Target, single-stranded DNA-binding protein 1: MINNVVLIGRLTKDVELRYTPSQVACAQFTLAVNRNFKNQDGQKEADFINCVIWRKSAENLSNWAKKGQLIAITGRIQTRNYENQQGQRVYVTEVVAESFQILEKRDNTANTSSLADSMPDYGPEPDLPF

Starting binder, a 67-residue minibinder: SPSEEELEERFNEFIQRMFGRLYRRFRRRYSEEEEGYEQRLQRLLTRHYNRARRAFERFLARRAAQQ

Predicted complex (target, then binder):
């Protein structure tokens, strides 16, 4: 069944790398994803999406990404649960990131475009390497 | 022959490179300060991801059928 997510958002803080007892690298992070519309007060709101990334990708993200950077991720939605210190069952929904790309400005040279509303397809999709 | 896990890793690396190329071209045309910038970029990346993902799933299905 289909379970695929593409998100573009900003890191809410620097990514902290952690290791499980079995020495598997992981990082939990939150993306602030802006909504397409403003609320009744004219303010833009964001969704704060809990994400997790594993292994080498976790190491790479923690090394390369900084708070406030715009990041694209792909992944899937996963649920898990645990028992808190009060004995209550807590359920968590998060995105398990499978790939990421840091989206940074390369240059501040005046590249302003009046064509924002006419963004076309960037050409034919390249052949897959499979 | 590679495992499905190895193929997924190759696919994810391909997606990362494709997103990098698409983003570099996108930011030549649009300023980060423009209204709708993030939403337009999301639509672009999502469209290309969905096309690539469908092609990859078809590849996996053909491979499985040949076994």
């Amino acid at each position: 069944m289909i379970n695929n997510v593409v998100l573009i958002g900003r890191l809410t803080k620097d990514v902290e790398l952690r290791y499980t007892p079995s020495q598997v690298a992981c990082a939990q992070f939150t993306l602030a994803v802006n909504r397409n519309f403003k609320n009744q007060d004219g303010q833009k709101e964001a969704d704060f999406i809990n994400c997790v990334i594993w292994r080498k990708s976790a190491e790479n993200l923690s090394n390369w990404a900084k708070k406030g950077q715009l990041i694209a991720i792909t992944g899937r939605i996963q649920t898990r649960n645990y028992e808190n210190q009060q004995g209550q069952r807590v359920y968590v929904t998060e995105v398990v990131a499978e790939s990421f790309q840091i989206l940074e400005k390369r240059d501040n040279t005046a590249n302003t475009s009046s064509l924002a509303d006419s963004m076309p397809d960037y050409g034919p999709e390249p052949d897959l390497p499979f | 022959s590679p495992s499905e896990e190895e193929l997924e890793e190759r696919f994810n690396e391909f997606i990362q490179r494709m997103f990098g190329r698409l983003y570099r071209r996108f930011r030549r045309r649009y300023s980060e300060e423009e209204e709708g910038y993030e939403q337009r970029l999301q639509r672009l990346l999502t469209r290309h991801y969905n096309r690539a993902r469908r092609a990859f799933e078809r590849f996996l299905a053909r491979r499985a059928a040949q076994q």

The binder's two helices lay against a site built on the target's strands, where Val6, Ile8, Ala72 and Thr74 formed a largely nonpolar patch beside the stretch from Glu98 to Ile102. The site extended into the target's loops, including Asn4, Asn36 and Leu103 to Arg106, and along an acidic tail ending in Leu128, Pro129 and Phe130.

All structures and binding changes described here were computed predictions, not measurements. Each step made one swap in the template, meaning the best binder up to that point.

## Step 1: Gln66Ala

Gln66Ala, at the end of the binder's second helix, was predicted to leave binding about the same. Neither side chain made steady contact with the target. Binder Arg25 lost its packing against target Tyr122, and the backbone of binder Phe26 lost a hydrogen bond to that tyrosine, at no evident cost. The starting binder remained the template.

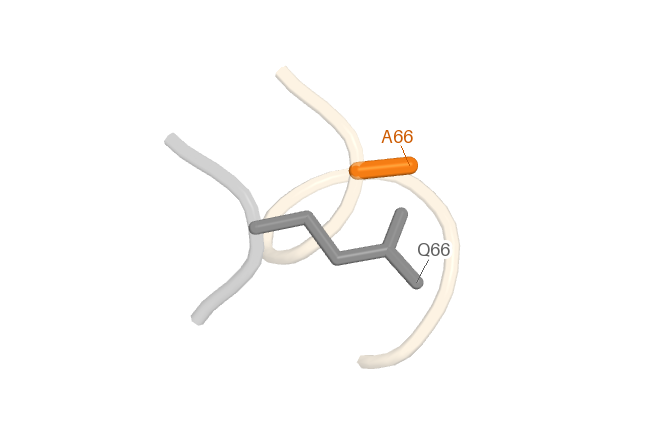
Gln66Ala, with the old side chain in gray and the new in orange; target residues, blue in close-ups, were too distant to be drawn. Here and below, any dashes link polar atoms that lie close in one sampled model; some don't hold up in repeat predictions, and the text doesn't count them.

## Step 2: Phe14Trp

Predicted binding was essentially unchanged by Phe14Trp in the first helix, and the swap was not kept. Phenylalanine had rested against target Pro126, Leu128 and Pro129, whereas tryptophan met only the last two, and binder Arg21 took up Pro126. The larger ring apparently redistributed the packing along the tail without improving it.

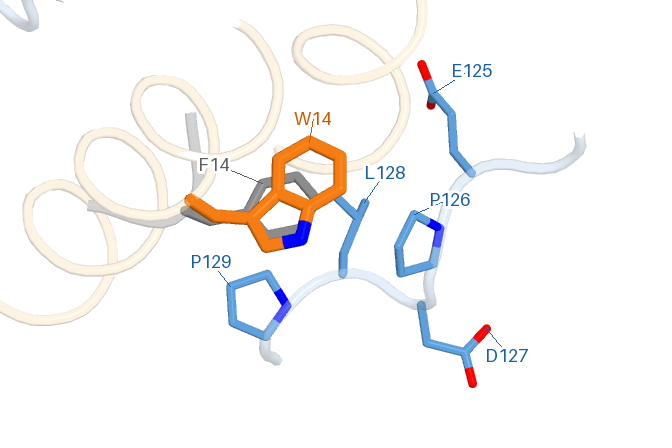
Phe14Trp beside target residues Glu125 to Pro129.

## Step 3: Phe59Tyr

Phe59Tyr, in the second helix, had no appreciable effect on predicted binding, so the template stood. Although the binder shifted on the target, tyrosine lay against target Phe130 as phenylalanine had. This suggested that the shared ring supplied the contact and the added hydroxyl was simply tolerated.

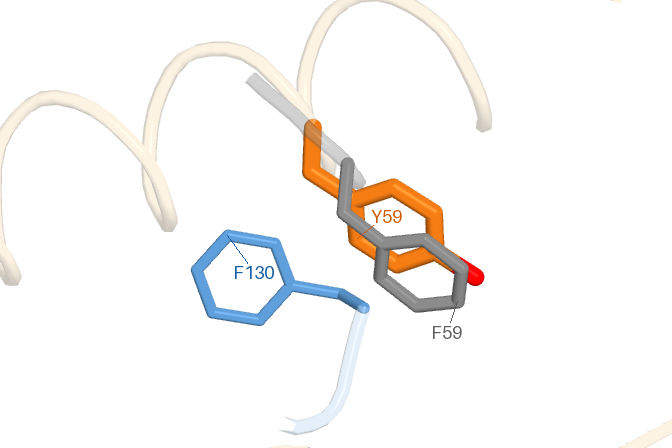
Phe59Tyr beside target Phe130.

## Step 4: Tyr30Met

Tyr30Met, in the loop between the binder's helices, was predicted to weaken binding and was discarded. Tyrosine had packed against target Met119, but methionine found no steady partner. A broad, rigid ring may have held that contact better than a flexible chain could. The hydrogen bond from binder Phe26 to target Tyr122 also disappeared, though it had done so in the neutral steps too.

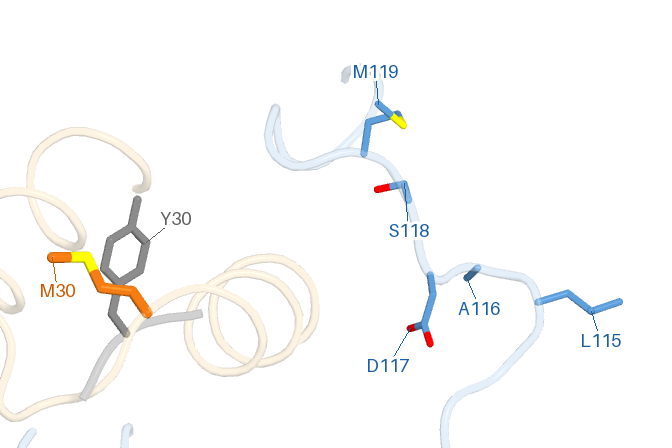
Tyr30Met with target residues Leu115 to Met119.

## Step 5: Phe11Tyr

Adding a hydroxyl in the first helix, through Phe11Tyr, was predicted to weaken binding, and the template kept phenylalanine. The original ring had packed against target Phe130, while tyrosine only grazed target Pro129. The polar group tolerated at binder position 59 seemed to fit poorly here, even though both positions faced the same target ring.

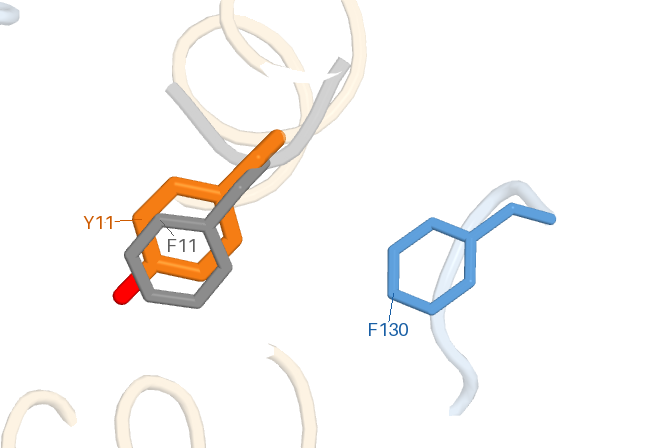
Phe11Tyr near target Phe130.

## Step 6: Phe19Met

Phe19Met, in the first helix, was predicted to strengthen binding, and this variant became the template. Phenylalanine had contacted target Val6, Ala72, Thr74 and Gln101. Methionine kept the last two and exchanged the others for target Ser99 and Phe100 as the binder shifted position.

Nearby, the backbone of binder Asn12 gained a hydrogen bond to target Ser99, and binder Ile15 settled against target Thr74 and Ser99. The slimmer, flexible side chain probably let the helix sit better along this strand, outweighing losses that included a salt bridge from binder Glu38 to target Arg10.

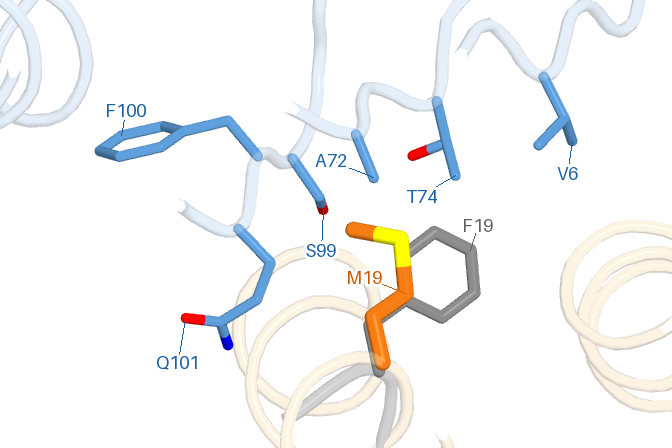
Phe19Met among target Val6, Ala72, Thr74, Ser99, Phe100 and Gln101.

## Step 7: Gly20Gln

At the next position along the helix, Gly20Gln was predicted to weaken binding and was dropped. Glycine had only brushed target Gln101. Glutamine packed against it, but the binder moved and the backbone of its Gln16 lost a hydrogen bond to that same residue. The added bulk may have disturbed a close fit, and a new salt bridge from binder Arg51 to target Glu125 did not compensate.

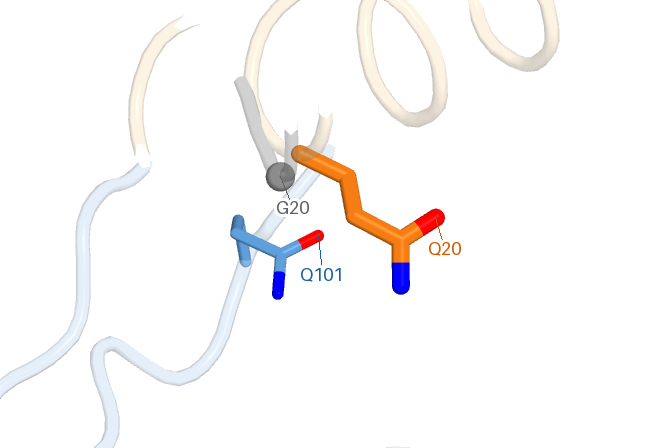
Gly20Gln beside target Gln101.

## Step 8: Asn50Leu

Predicted binding strengthened with Asn50Leu in the second helix, and the swap joined Phe19Met in the template. Asparagine had made no lasting target contact, whereas leucine packed against target Asn4. Binder Arg21 also gained packing with target Glu125. Leucine plausibly helped by extending the contact surface, and its greater preference for helices may have contributed.

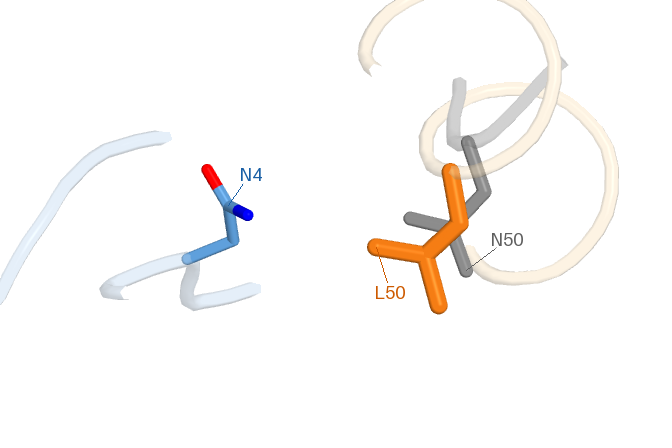
Asn50Leu beside target Asn4.

## Step 9: Gly20Leu

Gly20Leu was predicted to weaken binding, leaving the template as it was. Leucine turned glycine's faint contact with target Gln101 into full packing, but target Ser99 lost both its hydrogen bond to the backbone of binder Asn12 and its contact with binder Ile15. Since polar and nonpolar replacements both fared worse, size was the likelier problem at position 20.

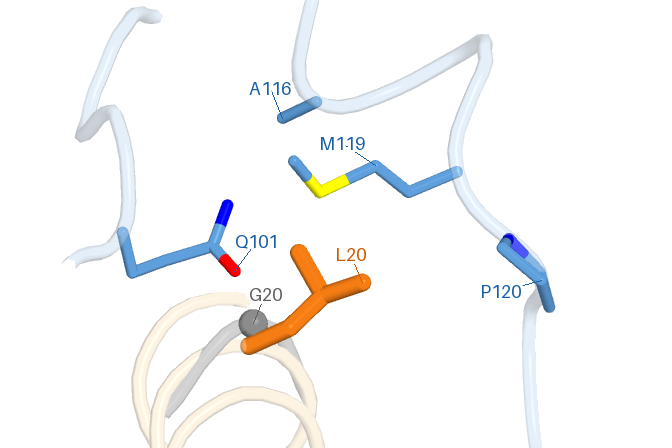
Gly20Leu with target Gln101, Ala116, Met119 and Pro120.

## Step 10: Phe14Arg

Phe14Arg made little difference to predicted binding and was not adopted. In this template, phenylalanine packed against target Glu125, Leu128 and Pro129, while arginine merely skimmed target Asp127, Leu128 and Pro129. A positive charge near the acidic tail may have offset the lost packing, or, as the tryptophan result also allowed, the position may have mattered little.

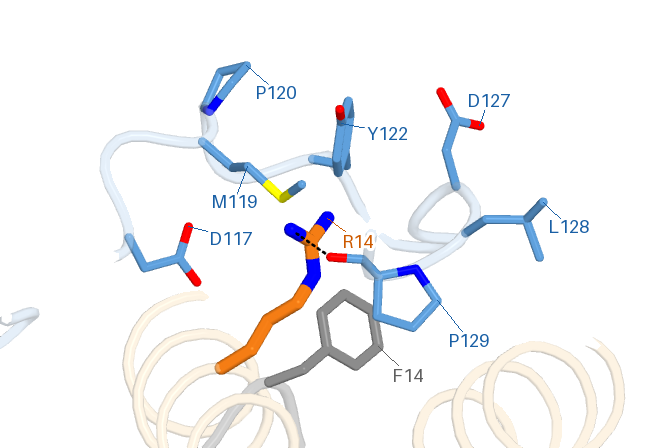
Phe14Arg with target residues including Tyr122, Asp127, Leu128 and Pro129.

## Step 11: Phe11Val

Phe11Val was predicted to weaken binding greatly and was rejected. The local contacts did not explain this, since valine packed against target Pro129 and Phe130, which phenylalanine touched only lightly in this template.

Further along the helix, binder Asn12 and Ile15 lost contacts with target Ser99, and the backbone of binder Gln16 lost its hydrogen bond to target Gln101, although Gln16 gained other contacts on that strand. Valine, short and branched near the backbone, may have altered how the helix was seated.

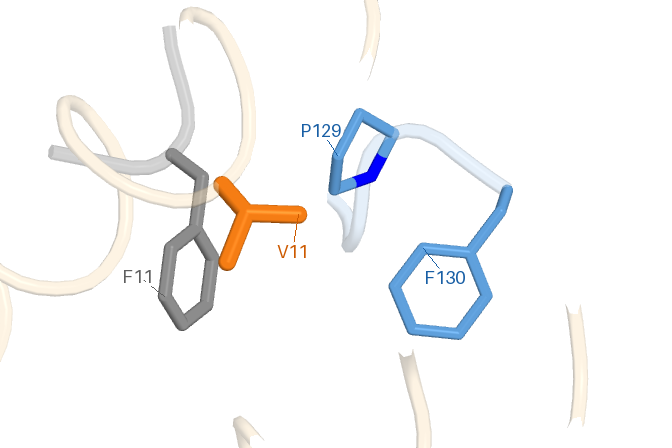
Phe11Val beside target Pro129 and Phe130.

## Step 12: Gln42Ser

Shortening a side chain in the second helix with Gln42Ser was predicted to weaken binding, so glutamine stayed. It had formed a hydrogen bond to the backbone of target Val6 while lying against target Ile8. Serine lost the bond and scarcely reached Ile8. Polarity alone seemed insufficient without the length to span the gap to the strand.

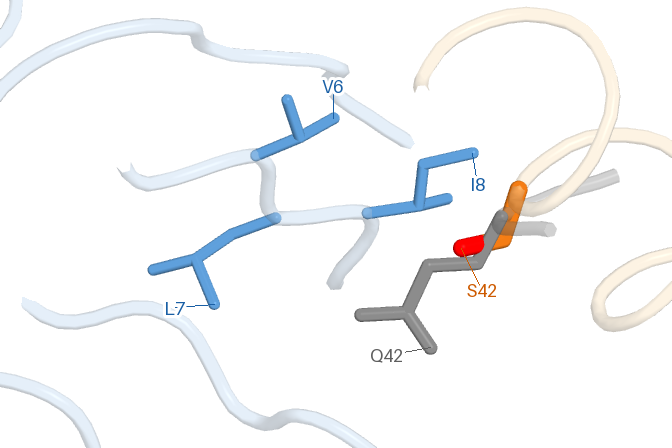
Gln42Ser with target Val6, Leu7 and Ile8.

## Step 13: Arg21Lys

Binding was predicted to stay about level with Arg21Lys in the first helix, and the template was retained. Arginine had packed against target Glu125 and formed a salt bridge with it, while lysine held no steady contact. The salt bridge apparently contributed little, as is common for charge pairs exposed to water.

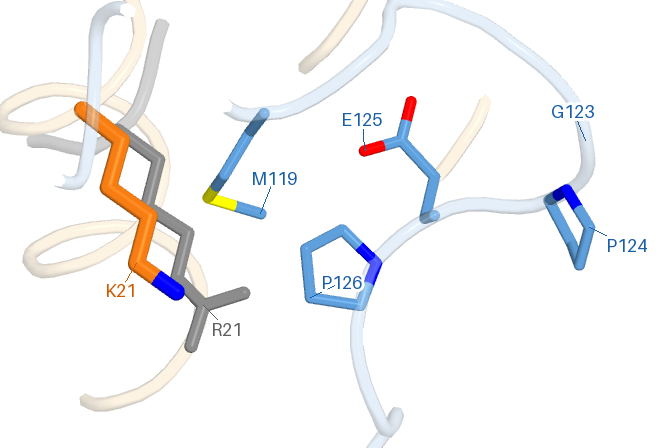
Arg21Lys with target Met119 and Gly123 to Pro126.

## Step 14: Phe59Tyr

Phe59Tyr, now made in the Phe19Met/Asn50Leu template, again left predicted binding essentially unchanged and was not carried forward. Either ring packed against target Phe130, and no contacts changed elsewhere. Tolerance of the hydroxyl thus held in both backgrounds.

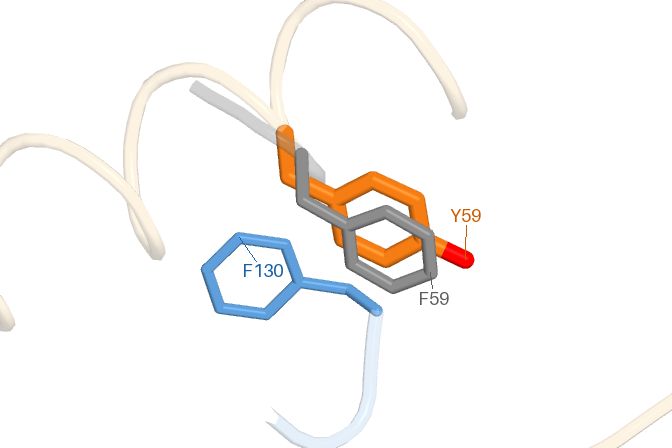
Phe59Tyr next to target Phe130.

## Step 15: Phe11Ser

Phe11Ser was predicted to weaken binding sharply and was set aside. Serine lost phenylalanine's light contacts with target Pro129 and Phe130, and binder Asn12 and Ile15 again lost their contacts with target Ser99. Taken together, the swaps at position 11 suggested a need for a large nonpolar ring, with tyrosine an imperfect substitute and small side chains much poorer ones.

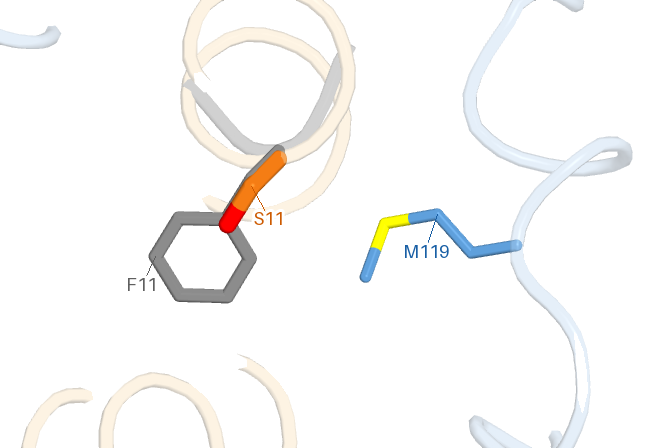
Phe11Ser, with the old binder superimposed on the new pose and target Met119 drawn.

## Step 16: Asn12Phe

Asn12Phe, in the first helix, was predicted to strengthen binding and was added to the template. Like asparagine, phenylalanine packed against target Glu98 and formed a hydrogen bond to target Ser99 through its own backbone.

The new contacts arose elsewhere: binder Arg53 formed a salt bridge with target Glu98, and binder Tyr23 gained a hydrogen bond to the backbone of target Leu103. Binder Phe14 and Arg21 ceased to pack against target Glu125. The ring may have covered the glutamate's nonpolar stem more fully and steadied the binder along the strand.

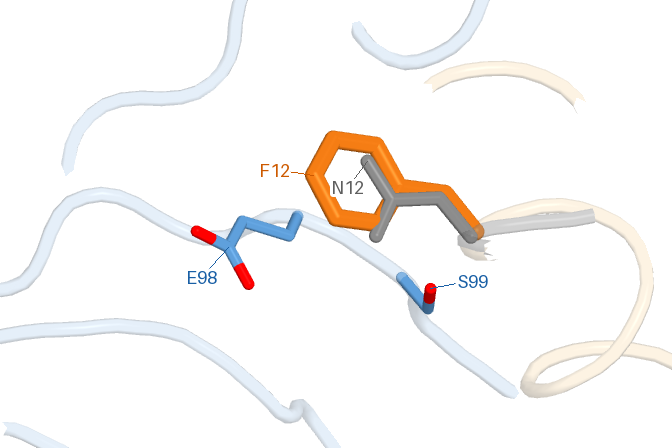
Asn12Phe beside target Glu98 and Ser99.

## Step 17: Met19Phe

Restoring the original residue with Met19Phe was predicted to weaken binding greatly, and methionine was retained. The ring returned to target Val6 and Ala72 and gave up target Ser99 and Phe100. Hydrogen bonds from binder Phe12, Gln16 and Tyr23 to target Ser99, Gln101 and Leu103, respectively, were lost as well. This supported the inference that methionine helped align much of the first helix.

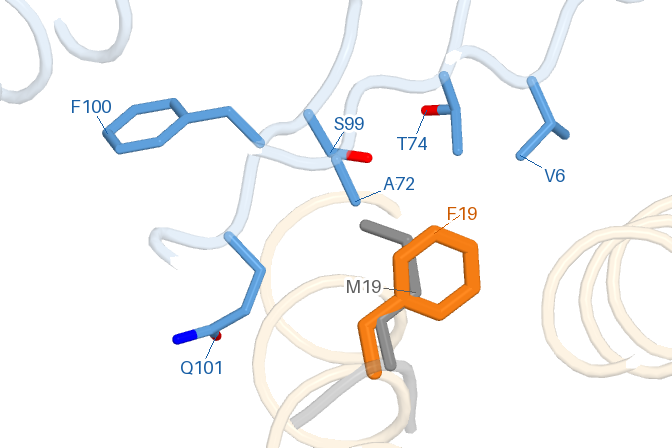
Met19Phe among target Val6, Ala72, Thr74 and Ser99 to Gln101.

## Step 18: Arg27Leu

Arg27Leu, late in the first helix, was predicted to weaken binding by a wide margin and was discarded. Arginine had hydrogen-bonded to the backbone of target Glu104 and lain against target Arg106, despite their like charges. Leucine did neither.

Binder Glu32 also lost its packing with target Lys105, and binder Glu38 and Tyr49 lost hydrogen bonds to target Asn34 and Asn4, respectively. Arginine's long, hydrogen-bonding side chain probably served as an anchor whose removal was felt in both helices.

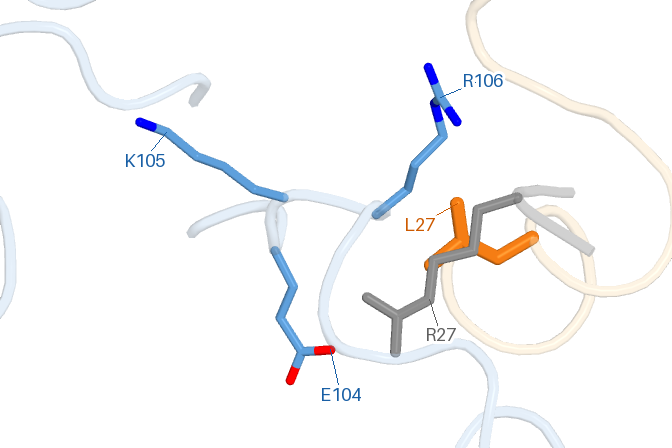
Arg27Leu with target Glu104, Lys105 and Arg106.

## Step 19: Arg21Met

No appreciable change in binding was predicted for Arg21Met, and the template kept arginine. That residue now rested against target Tyr122, whereas methionine lay against target Glu125 and Pro126. Elsewhere, binder Arg10 and Arg28 gained contacts with target Pro129 and Ala116, respectively, while binder Phe11 lost its packing with target Phe130. Together with the lysine result, this suggested that position 21 required neither a charge nor a particular partner.

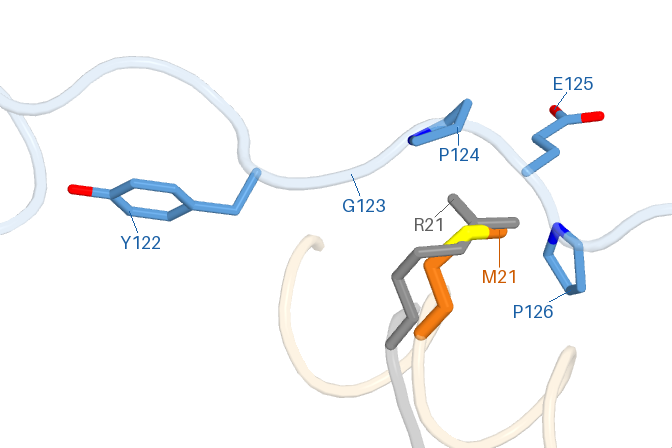
Arg21Met with target residues Tyr122 to Pro126.

## The final binder and the target's preferences

The best design was Asn12Phe/Phe19Met/Asn50Leu. It was predicted to bind far more strongly than the starting binder, and its interface was modelled with confidence.

Final binder: SPSEEELEERFFEFIQRMMGRLYRRFRRRYSEEEEGYEQRLQRLLTRHYLRARRAFERFLARRAAQQ

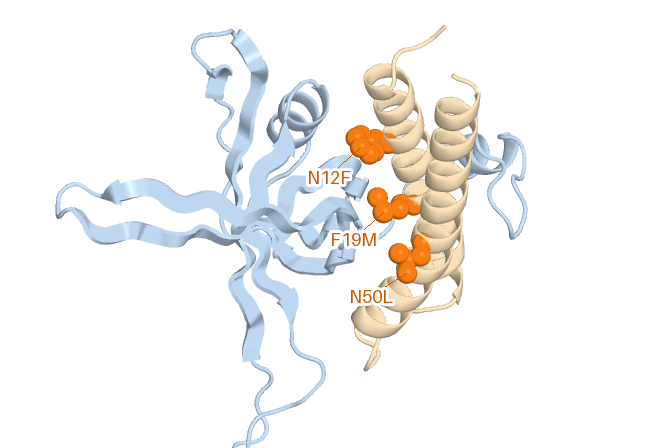
The final complex, with the target in pale blue, the binder in pale orange and the side chains changed by Asn12Phe/Phe19Met/Asn50Leu as orange spheres.

The predictions favored a first helix seated closely along target Glu98 to Gln101. On the binder, this meant phenylalanine at position 12, flexible methionine at 19 and glycine at 20, with Ile15 packing alongside. Further on, binder Tyr23 and Arg27 hydrogen-bonded to the target backbone across Leu103 and Glu104, and position 27 appeared to need a long hydrogen-bond donor. In the second helix, the favored residues were glutamine at 42, long enough to reach the backbone of target Val6, and leucine at 50, against target Asn4. Binder Leu41 and Tyr49 covered the nonpolar patch, although they, like Ile15 and Tyr23, were never varied.

Toward the target's tail, the predictions favored phenylalanine at binder position 11 and, in the starting design, tyrosine over methionine at 30. Binder positions 14, 21, 59 and 66 tolerated the swaps tried without benefiting. The changes to avoid were a small or hydroxyl-bearing side chain at 11, phenylalanine at 19, added bulk at 20, leucine at 27 and a short side chain at 42. Extra packing at one position was generally a poor trade when the first helix lost its backbone hydrogen bonds to target Ser99 or Gln101.